# A nanobody against a DDE-1 domain-containing protein

A helical tyrosine was the most distinctive residue of this site on the target, a DDE-1 domain-containing protein. The starting nanobody (VHH) met it with both packing and hydrogen bonds, and also reached a lysine-rich helical surface and a nearby loop. All structures and binding outcomes here were computed, and none was measured.

Target sequence: MVDTAEITFDAYTMCSFVPTLGSSRAIPLLLIGYRQGHDPTLVWLVPKNGISPSGLTEDPYYAKVLRDPHSYFTKKLNKYIEETGSTKRGIEMLIDCHQNHLAFTEFAHMNEVPFKHPIEVELIGAS

Starting nanobody: EVQLVESGGGLVQPGGSLRLSCAASGGTLSLFAVGWFRQAPGKEREFVAAIDQIIGYTAYADSVKGRFTISADNSKNTAYLQMNSLKPEDTAVYYCAKIYLGEAIDWGQGTLVTVSS

Predicted starting complex, target first:
Amino acid sequence: MVDTAEITFDAYTMCSFVPTLGSSRAIPLLLIGYRQGHDPTLVWLVPKNGISPSGLTEDPYYAKVLRDPHSYFTKKLNKYIEETGSTKRGIEMLIDCHQNHLAFTEFAHMNEVPFKHPIEVELIGAS
Amino acid sequence: EVQLVESGGGLVQPGGSLRLSCAASGGTLSLFAVGWFRQAPGKEREFVAAIDQIIGYTAYADSVKGRFTISADNSKNTAYLQMNSLKPEDTAVYYCAKIYLGEAIDWGQGTLVTVSS
């Protein structure tokens, strides 16, 4: 469990897996945090090595996302940041280009993070 | 809005091979998932294969698995469908499309594949 007392963002979005489209049932996967001048922060709400897709999806694409969310999101984010030349726009592109079983909250500024006990916090693209 | 143009269709004997091309313009192919679909006479359009290069994902319909291979060449901004061991039931108009939000969009105009003796 990672202490969240010192995590702040200029903007963030939370991504959840929605097993049934149109349902309010959602499994939070991660929060992606943006701070100007910094690489994205990934706040994992599930283990980075994934969760079982059994009972959640029969779609092999989303099974891959659930089994290895770290690879999915880091590869997507790194590619979009590289393409746009901007961390903020790369995150916006990820939100815009995702599959519809991945639901993102509004990418907006918040004074406090919406979680108390993340599983793991990670900075990506630290170069 | 990306524009996709299919090519490489034709007449081929059963057991033969063809490679279809899907050339992209107005967008960078490697940034989105691309799918191949086909429509046989009197049937609904069906999924054939898909690729998401960013995460290294490929998928195939059961009817083509082991015979068809989807790939891409980013230097040519083109996706390919290598079709081997072709059967008469593979006869269809083949389309490529961008896969966005779980839907196929920005369809090409299609290329006809006829597998016949």

Numbering runs sequentially along each chain, without an antibody scheme. Each design was made from, and compared with, the best one so far, called the incumbent. Mutations always refer to the binder.

## CDR1 and CDR2 on the target's helices

The Leu31→Gly variant was expected to bind more weakly than the incumbent. In CDR1, Leu31 had rested against the target's Lys79, Tyr80 and Glu83, with its backbone hydrogen-bonded to Tyr80. The variant gave no reliable pose. Glycine removes the side chain and loosens the backbone, and either effect could have mattered.

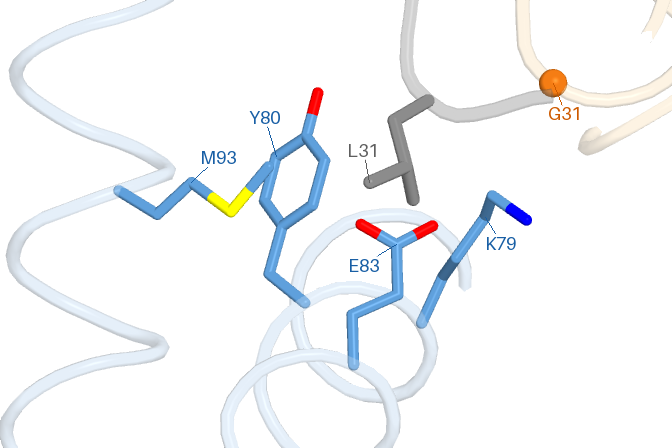
Leu31→Gly beside target Lys79, Tyr80, Glu83 and Met93, with the old side chain gray, the new residue orange and the target's residues blue. Each close-up shows one of several predicted models, with close polar atoms joined by dashes; a bond that most other predictions lack is treated as absent in the text.

In the Asp52→Trp + Ile99→Tyr variant, the modelled association was weaker than in the incumbent. Asp52 of CDR2 had formed a salt bridge with target Lys76 and both touched and hydrogen-bonded to Tyr61, while Ile99 of CDR3 had no steady contact. The variant's placement was uncertain. Tryptophan cannot form that salt bridge, but the two mutations could not be judged separately.

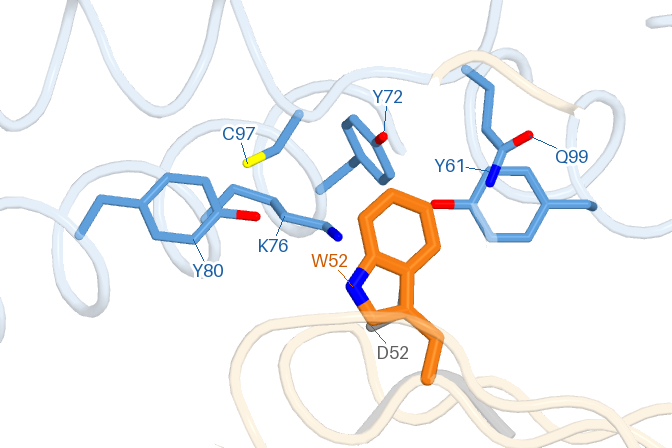
Asp52→Trp laid onto the earlier pose, near target Tyr61, Tyr72 and Lys76.

Bearing Ile54→Tyr, the binder was predicted to hold the target less strongly. Ile54 of CDR2 had nestled among target Lys75, Lys76, Lys79 and Tyr80. Lysines have long hydrocarbon stems that suit an aliphatic neighbor. No dependable pose emerged with tyrosine, perhaps because its ring was too large for the space.

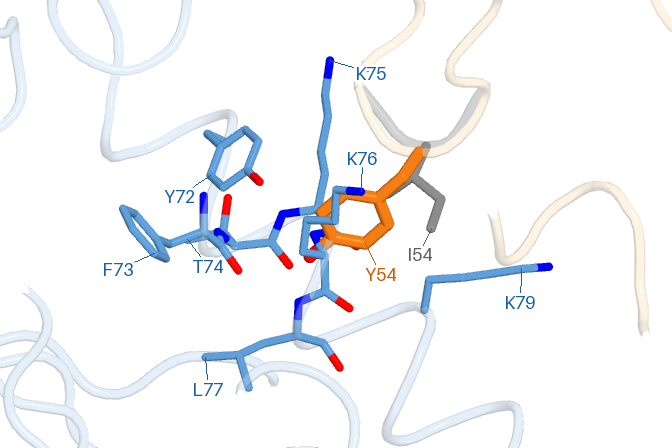
Ile54→Tyr laid onto the earlier pose, near target Lys75, Lys76 and Lys79.

For Ile54→Val, predicted affinity worsened, and the binder could not be placed with confidence. Valine keeps isoleucine's branching but is one carbon shorter. With the rest of CDR2 unchanged, it may have filled the space between the target's lysines and Tyr80 less well.

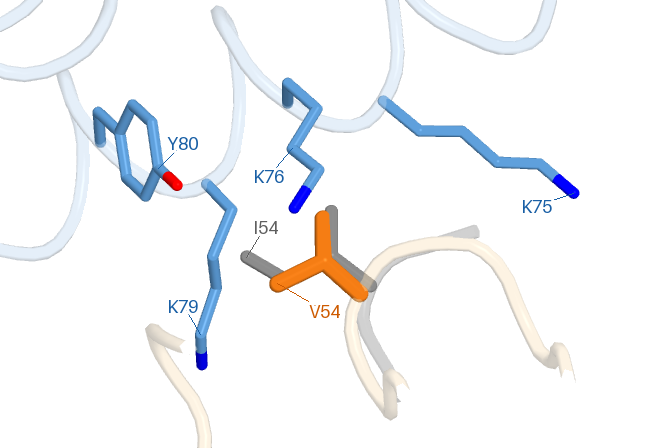
Ile54→Val beside target Lys75, Lys76, Lys79 and Tyr80.

The Ile54→Lys variant was expected to show weaker binding than the incumbent. It traded isoleucine's nonpolar packing for a positive charge beside target Lys75, Lys76 and Lys79. Repulsion was a plausible cause, though the model offered no trustworthy pose in which to check.

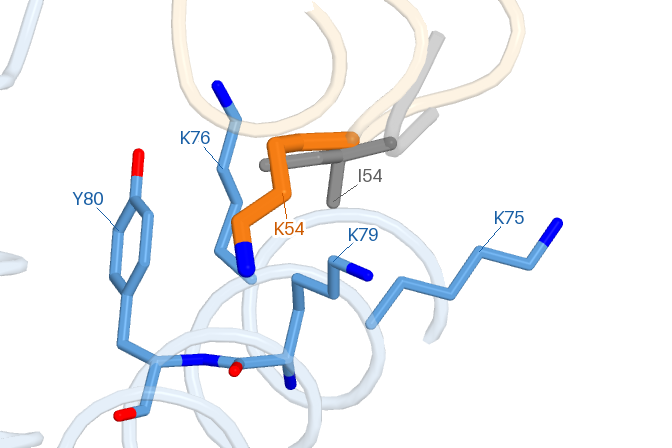
Ile54→Lys laid onto the earlier pose, near target Lys75, Lys76, Lys79 and Tyr80.

## CDR3 at the target's loop, and the tip of CDR2

In the Tyr100→Asn variant, the computed association was stronger, and this design became the incumbent. Tyr100 of CDR3 had lain against target Asp96 and Cys97 and hydrogen-bonded to the Asp96 backbone. Asparagine kept the Cys97 contact and bonded to the backbone of target His98 instead. A short amide, able to donate and accept hydrogen bonds, apparently suited this loop better than a large ring.

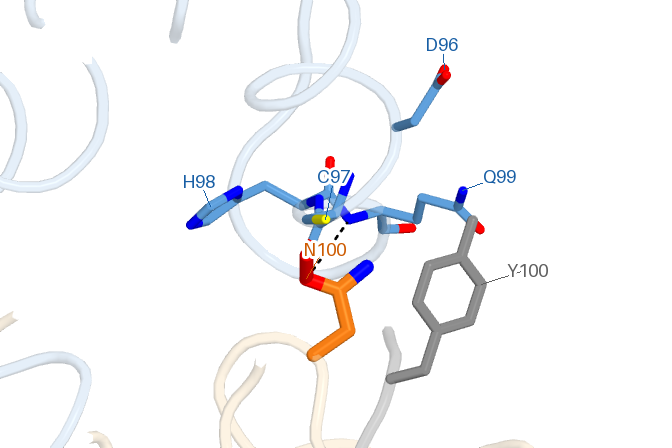
Tyr100→Asn beside target Asp96, Cys97, His98 and Gln99.

Bearing Ile54→Val, now alongside Asn100, the binder was predicted to bind less strongly than the incumbent. Ile54 had still been touching target Lys75, Lys76, Lys79 and Tyr80, and valine again left the pose unresolved. The CDR3 mutation evidently did not compensate for the shorter side chain.

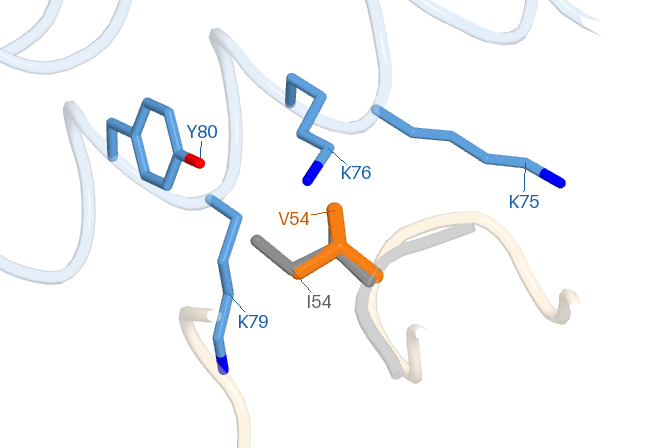
Ile54→Val beside target Lys75, Lys76, Lys79 and Tyr80.

With Asn100→Tyr + Glu103→Arg, predicted affinity fell and no convincing pose remained. The binder's Asn100 had engaged target Cys97 and the His98 backbone, while Glu103, also in CDR3, had only grazed the target's own Asn100. Restoring tyrosine undid the earlier gain, presumably, but the charge reversal could also have contributed.

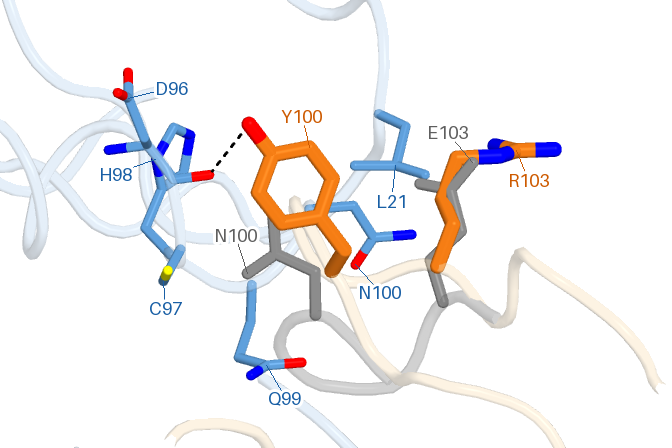
Asn100→Tyr + Glu103→Arg near target Leu21 and the loop around His98 and Asn100.

The Ile54→Val + Ile55→Phe variant was expected to bind more strongly, and it became the incumbent. In CDR2, Ile55 had touched target Tyr61, Lys64, Tyr72 and Lys76. Phe55 lay against Lys64, Val65, Ser71 and Tyr72, and its backbone hydrogen-bonded to Lys75. Val54 kept the target's Lys75, Lys76 and Lys79 but no longer reached Tyr80.

The whole pose shifted. The binder's Ala33 gained target Tyr61, and its Ala59 and framework Phe47 gained Pro60. Meanwhile, binder Leu31 lost its packing on Tyr80, Tyr57 left Pro60, and Asn100 gave up its bond to the His98 backbone. Since valine alone had fared worse, the gain probably depended on the aromatic ring or on the pairing; Phe55 was not tested alone.

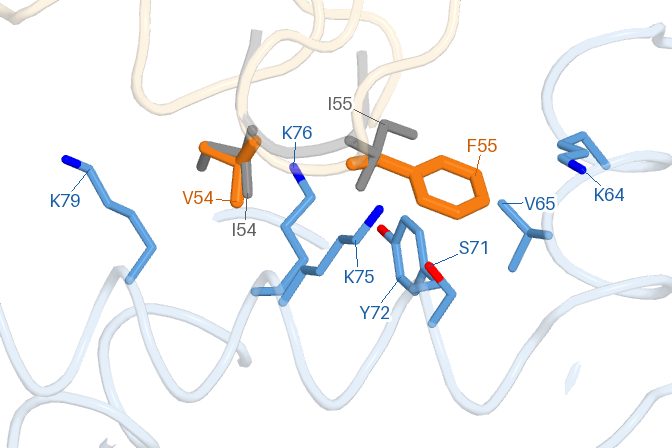
Ile54→Val + Ile55→Phe among target Lys64, Val65, Ser71, Tyr72, Lys75, Lys76 and Lys79.

## Polar and nonpolar contacts across the CDRs

In the Asn100→Met variant, the modelled association was far weaker than in the incumbent. In the shifted pose, the binder's Asn100 had hydrogen-bonded to target Tyr62 and His98, packed against His98, and made backbone-to-backbone bonds with target Gln99 and Asn100. Methionine yielded no reliable pose. Being longer and lacking the amide, it probably could not sustain this network.

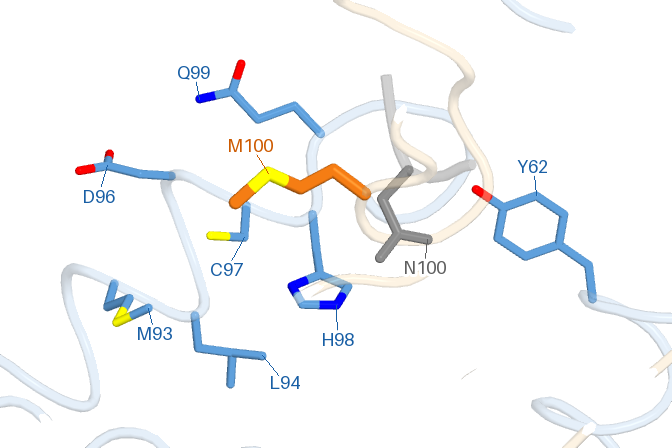
Asn100→Met laid onto the earlier pose, near target Tyr62, Cys97, His98 and Gln99.

Bearing Val54→Gln, the binder was predicted to bind much less strongly, and its position became uncertain. Val54 had sat against target Lys75, Lys76 and Lys79. Although glutamine can hydrogen-bond to lysine, the result suggested that this spot called for compact nonpolar packing against the lysine stems.

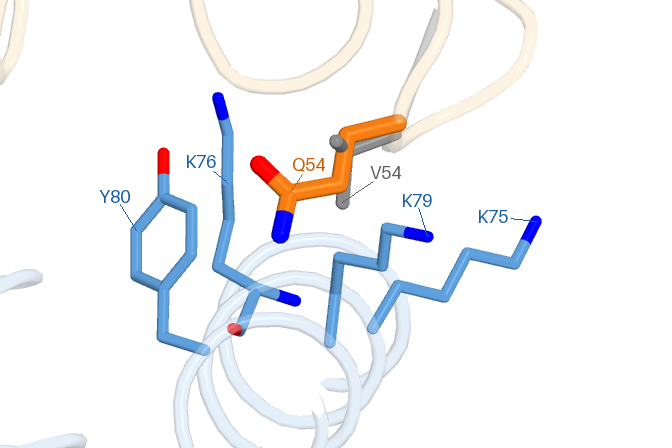
Val54→Gln laid onto the earlier pose, near target Lys75, Lys76, Lys79 and Tyr80.

For Asp52→Met, predicted affinity dropped sharply, with no credible pose. Asp52 had retained its salt bridge to target Lys76 and its hydrogen bond and packing with Tyr61. Methionine could offer packing but could not replace the carboxylate, which suggested that the polar interactions mattered.

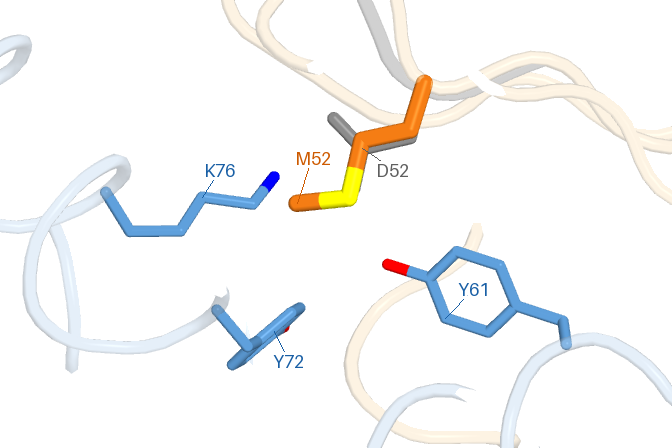
Asp52→Met laid onto the earlier pose, near target Tyr61, Tyr72 and Lys76.

The Asp52→Leu variant was expected to show far weaker binding than the incumbent, and it too lacked a settled pose. Leucine resembles aspartate in branching but cannot pair with target Lys76 or hydrogen-bond to Tyr61. A similar shape seemed insufficient without the charge.

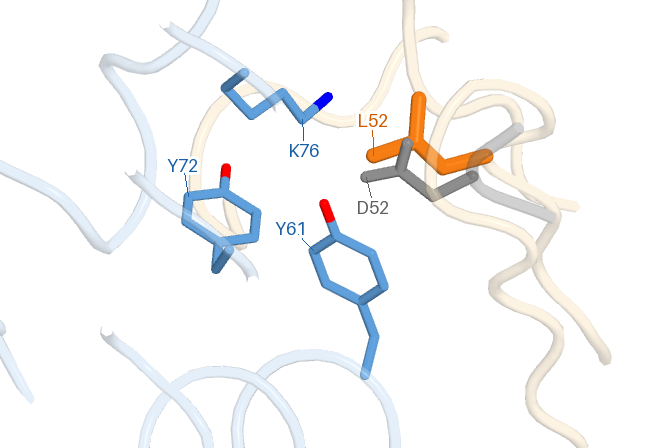
Asp52→Leu laid onto the earlier pose, near target Tyr61, Tyr72 and Lys76.

In the Leu31→Pro variant, the computed association was much weaker, and the binder could not be reliably placed. Leu31 had been packing against target Lys79, Glu83 and Met93 while keeping its backbone bond to Tyr80. Proline restricts the backbone and lacks an amide hydrogen. Like glycine, it also lacks leucine's reach, so lost packing could explain both results.

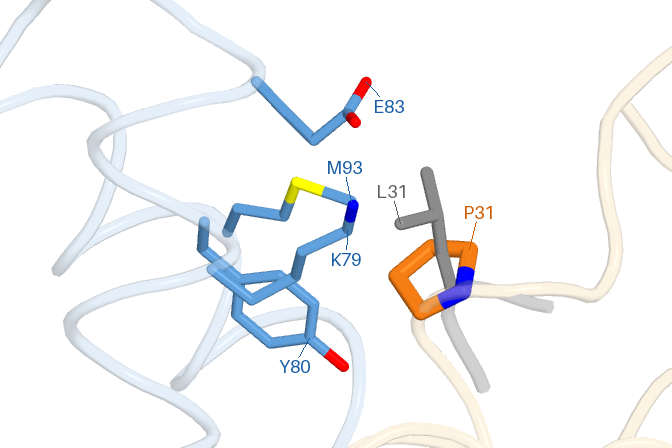
Leu31→Pro laid onto the earlier pose, near target Lys79, Tyr80, Glu83 and Met93.

Bearing Asn100→Tyr, the binder was predicted to hold the target far less strongly, with no dependable pose. Asparagine's bonds to target Tyr62, His98, Gln99 and Asn100 were at stake. Tyrosine had been accommodated in the starting design, but the shifted pose may have left less room for its ring.

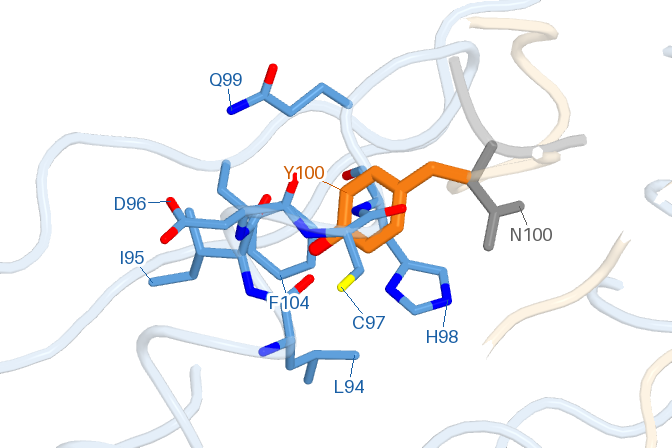
Asn100→Tyr laid onto the earlier pose, near target Asp96, Cys97, His98 and Gln99.

## The CDR2 flank and the CDR3 loop

With Tyr57→Ala, predicted affinity improved greatly, and this design became the incumbent. Tyr57 of CDR2 had leaned on target Tyr61 and Lys64, whereas alanine only brushed Lys64. The binder's Ala59 gained contact with Tyr61, and its Ile99 lost a backbone hydrogen bond to target Tyr62. Removing the ring may have let CDR2 settle better, but the contacts alone did not explain so large a gain.

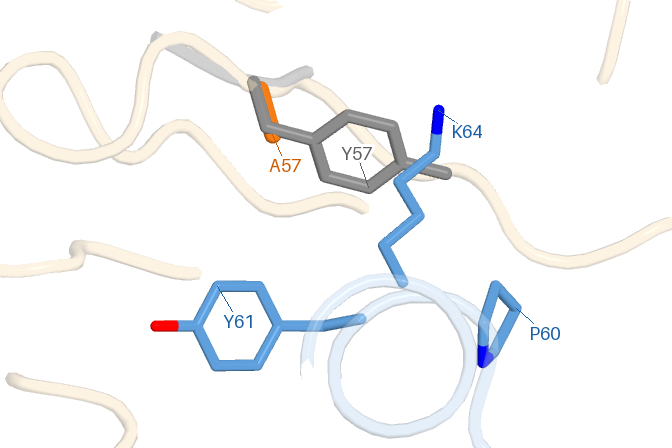
Tyr57→Ala beside target Pro60, Tyr61 and Lys64.

The Phe55→Ile + Asn100→Tyr variant was expected to bind far more weakly than the incumbent, and its pose was unresolved. Phe55 had covered target Lys64, Val65, Ser71 and Tyr72, with a backbone bond to Lys75. The binder's Asn100 had by now added target Tyr72 to its hydrogen-bond partners. Both reversions resembled earlier losing designs, which had paired Val54 with Ile55 or restored Tyr100, so the loss could not be assigned to either.

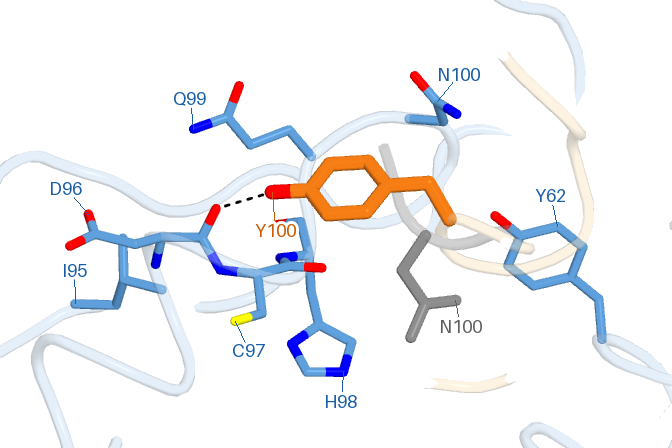
Asn100→Tyr beside target Tyr62, Asp96, Cys97, His98, Gln99 and Asn100.

## The interface as a whole

The best design carried Ile54→Val + Ile55→Phe + Tyr57→Ala + Tyr100→Asn. It had a confidently modelled interface and was predicted to bind far better than the starting nanobody.

Final nanobody: EVQLVESGGGLVQPGGSLRLSCAASGGTLSLFAVGWFRQAPGKEREFVAAIDQVFGATAYADSVKGRFTISADNSKNTAYLQMNSLKPEDTAVYYCAKINLGEAIDWGQGTLVTVSS

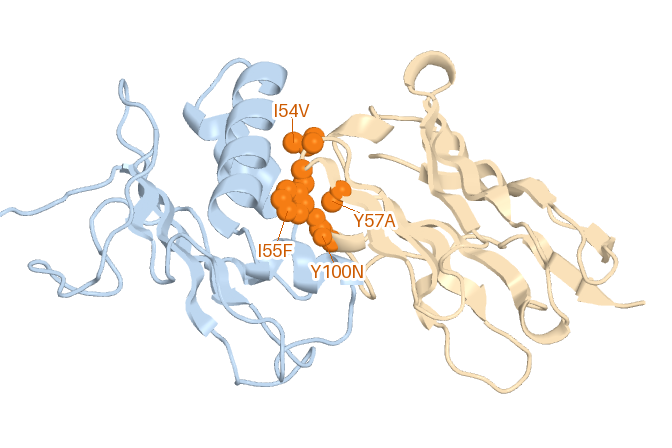
The final complex, with the target pale blue, the binder pale orange and the side chains that differ from the start as orange spheres.

The predictions favored two polar anchors on the binder. Asp52 supplied a short acidic side chain to target Lys76 and Tyr61, and Asn100 supplied a small amide to the network around target Tyr62, Tyr72 and His98. Larger or nonpolar replacements were disfavored at both.

Around these anchors, they favored well-fitted nonpolar packing. Binder position 31 suited leucine, against target Lys79, Glu83 and Met93, over glycine or proline. Position 54 suited a branched aliphatic residue on the target's lysine stems, with valine favored only alongside Phe55, whose ring lay by target Val65 and Tyr72. Tyrosine, lysine and glutamine at 54 were choices to avoid.

Finally, the predictions favored alanine over tyrosine at binder position 57. That left target Tyr61 surrounded by the binder's Ala33, Ala50, Asp52, Ala59 and Ile99, with small side chains doing most of the packing around its ring.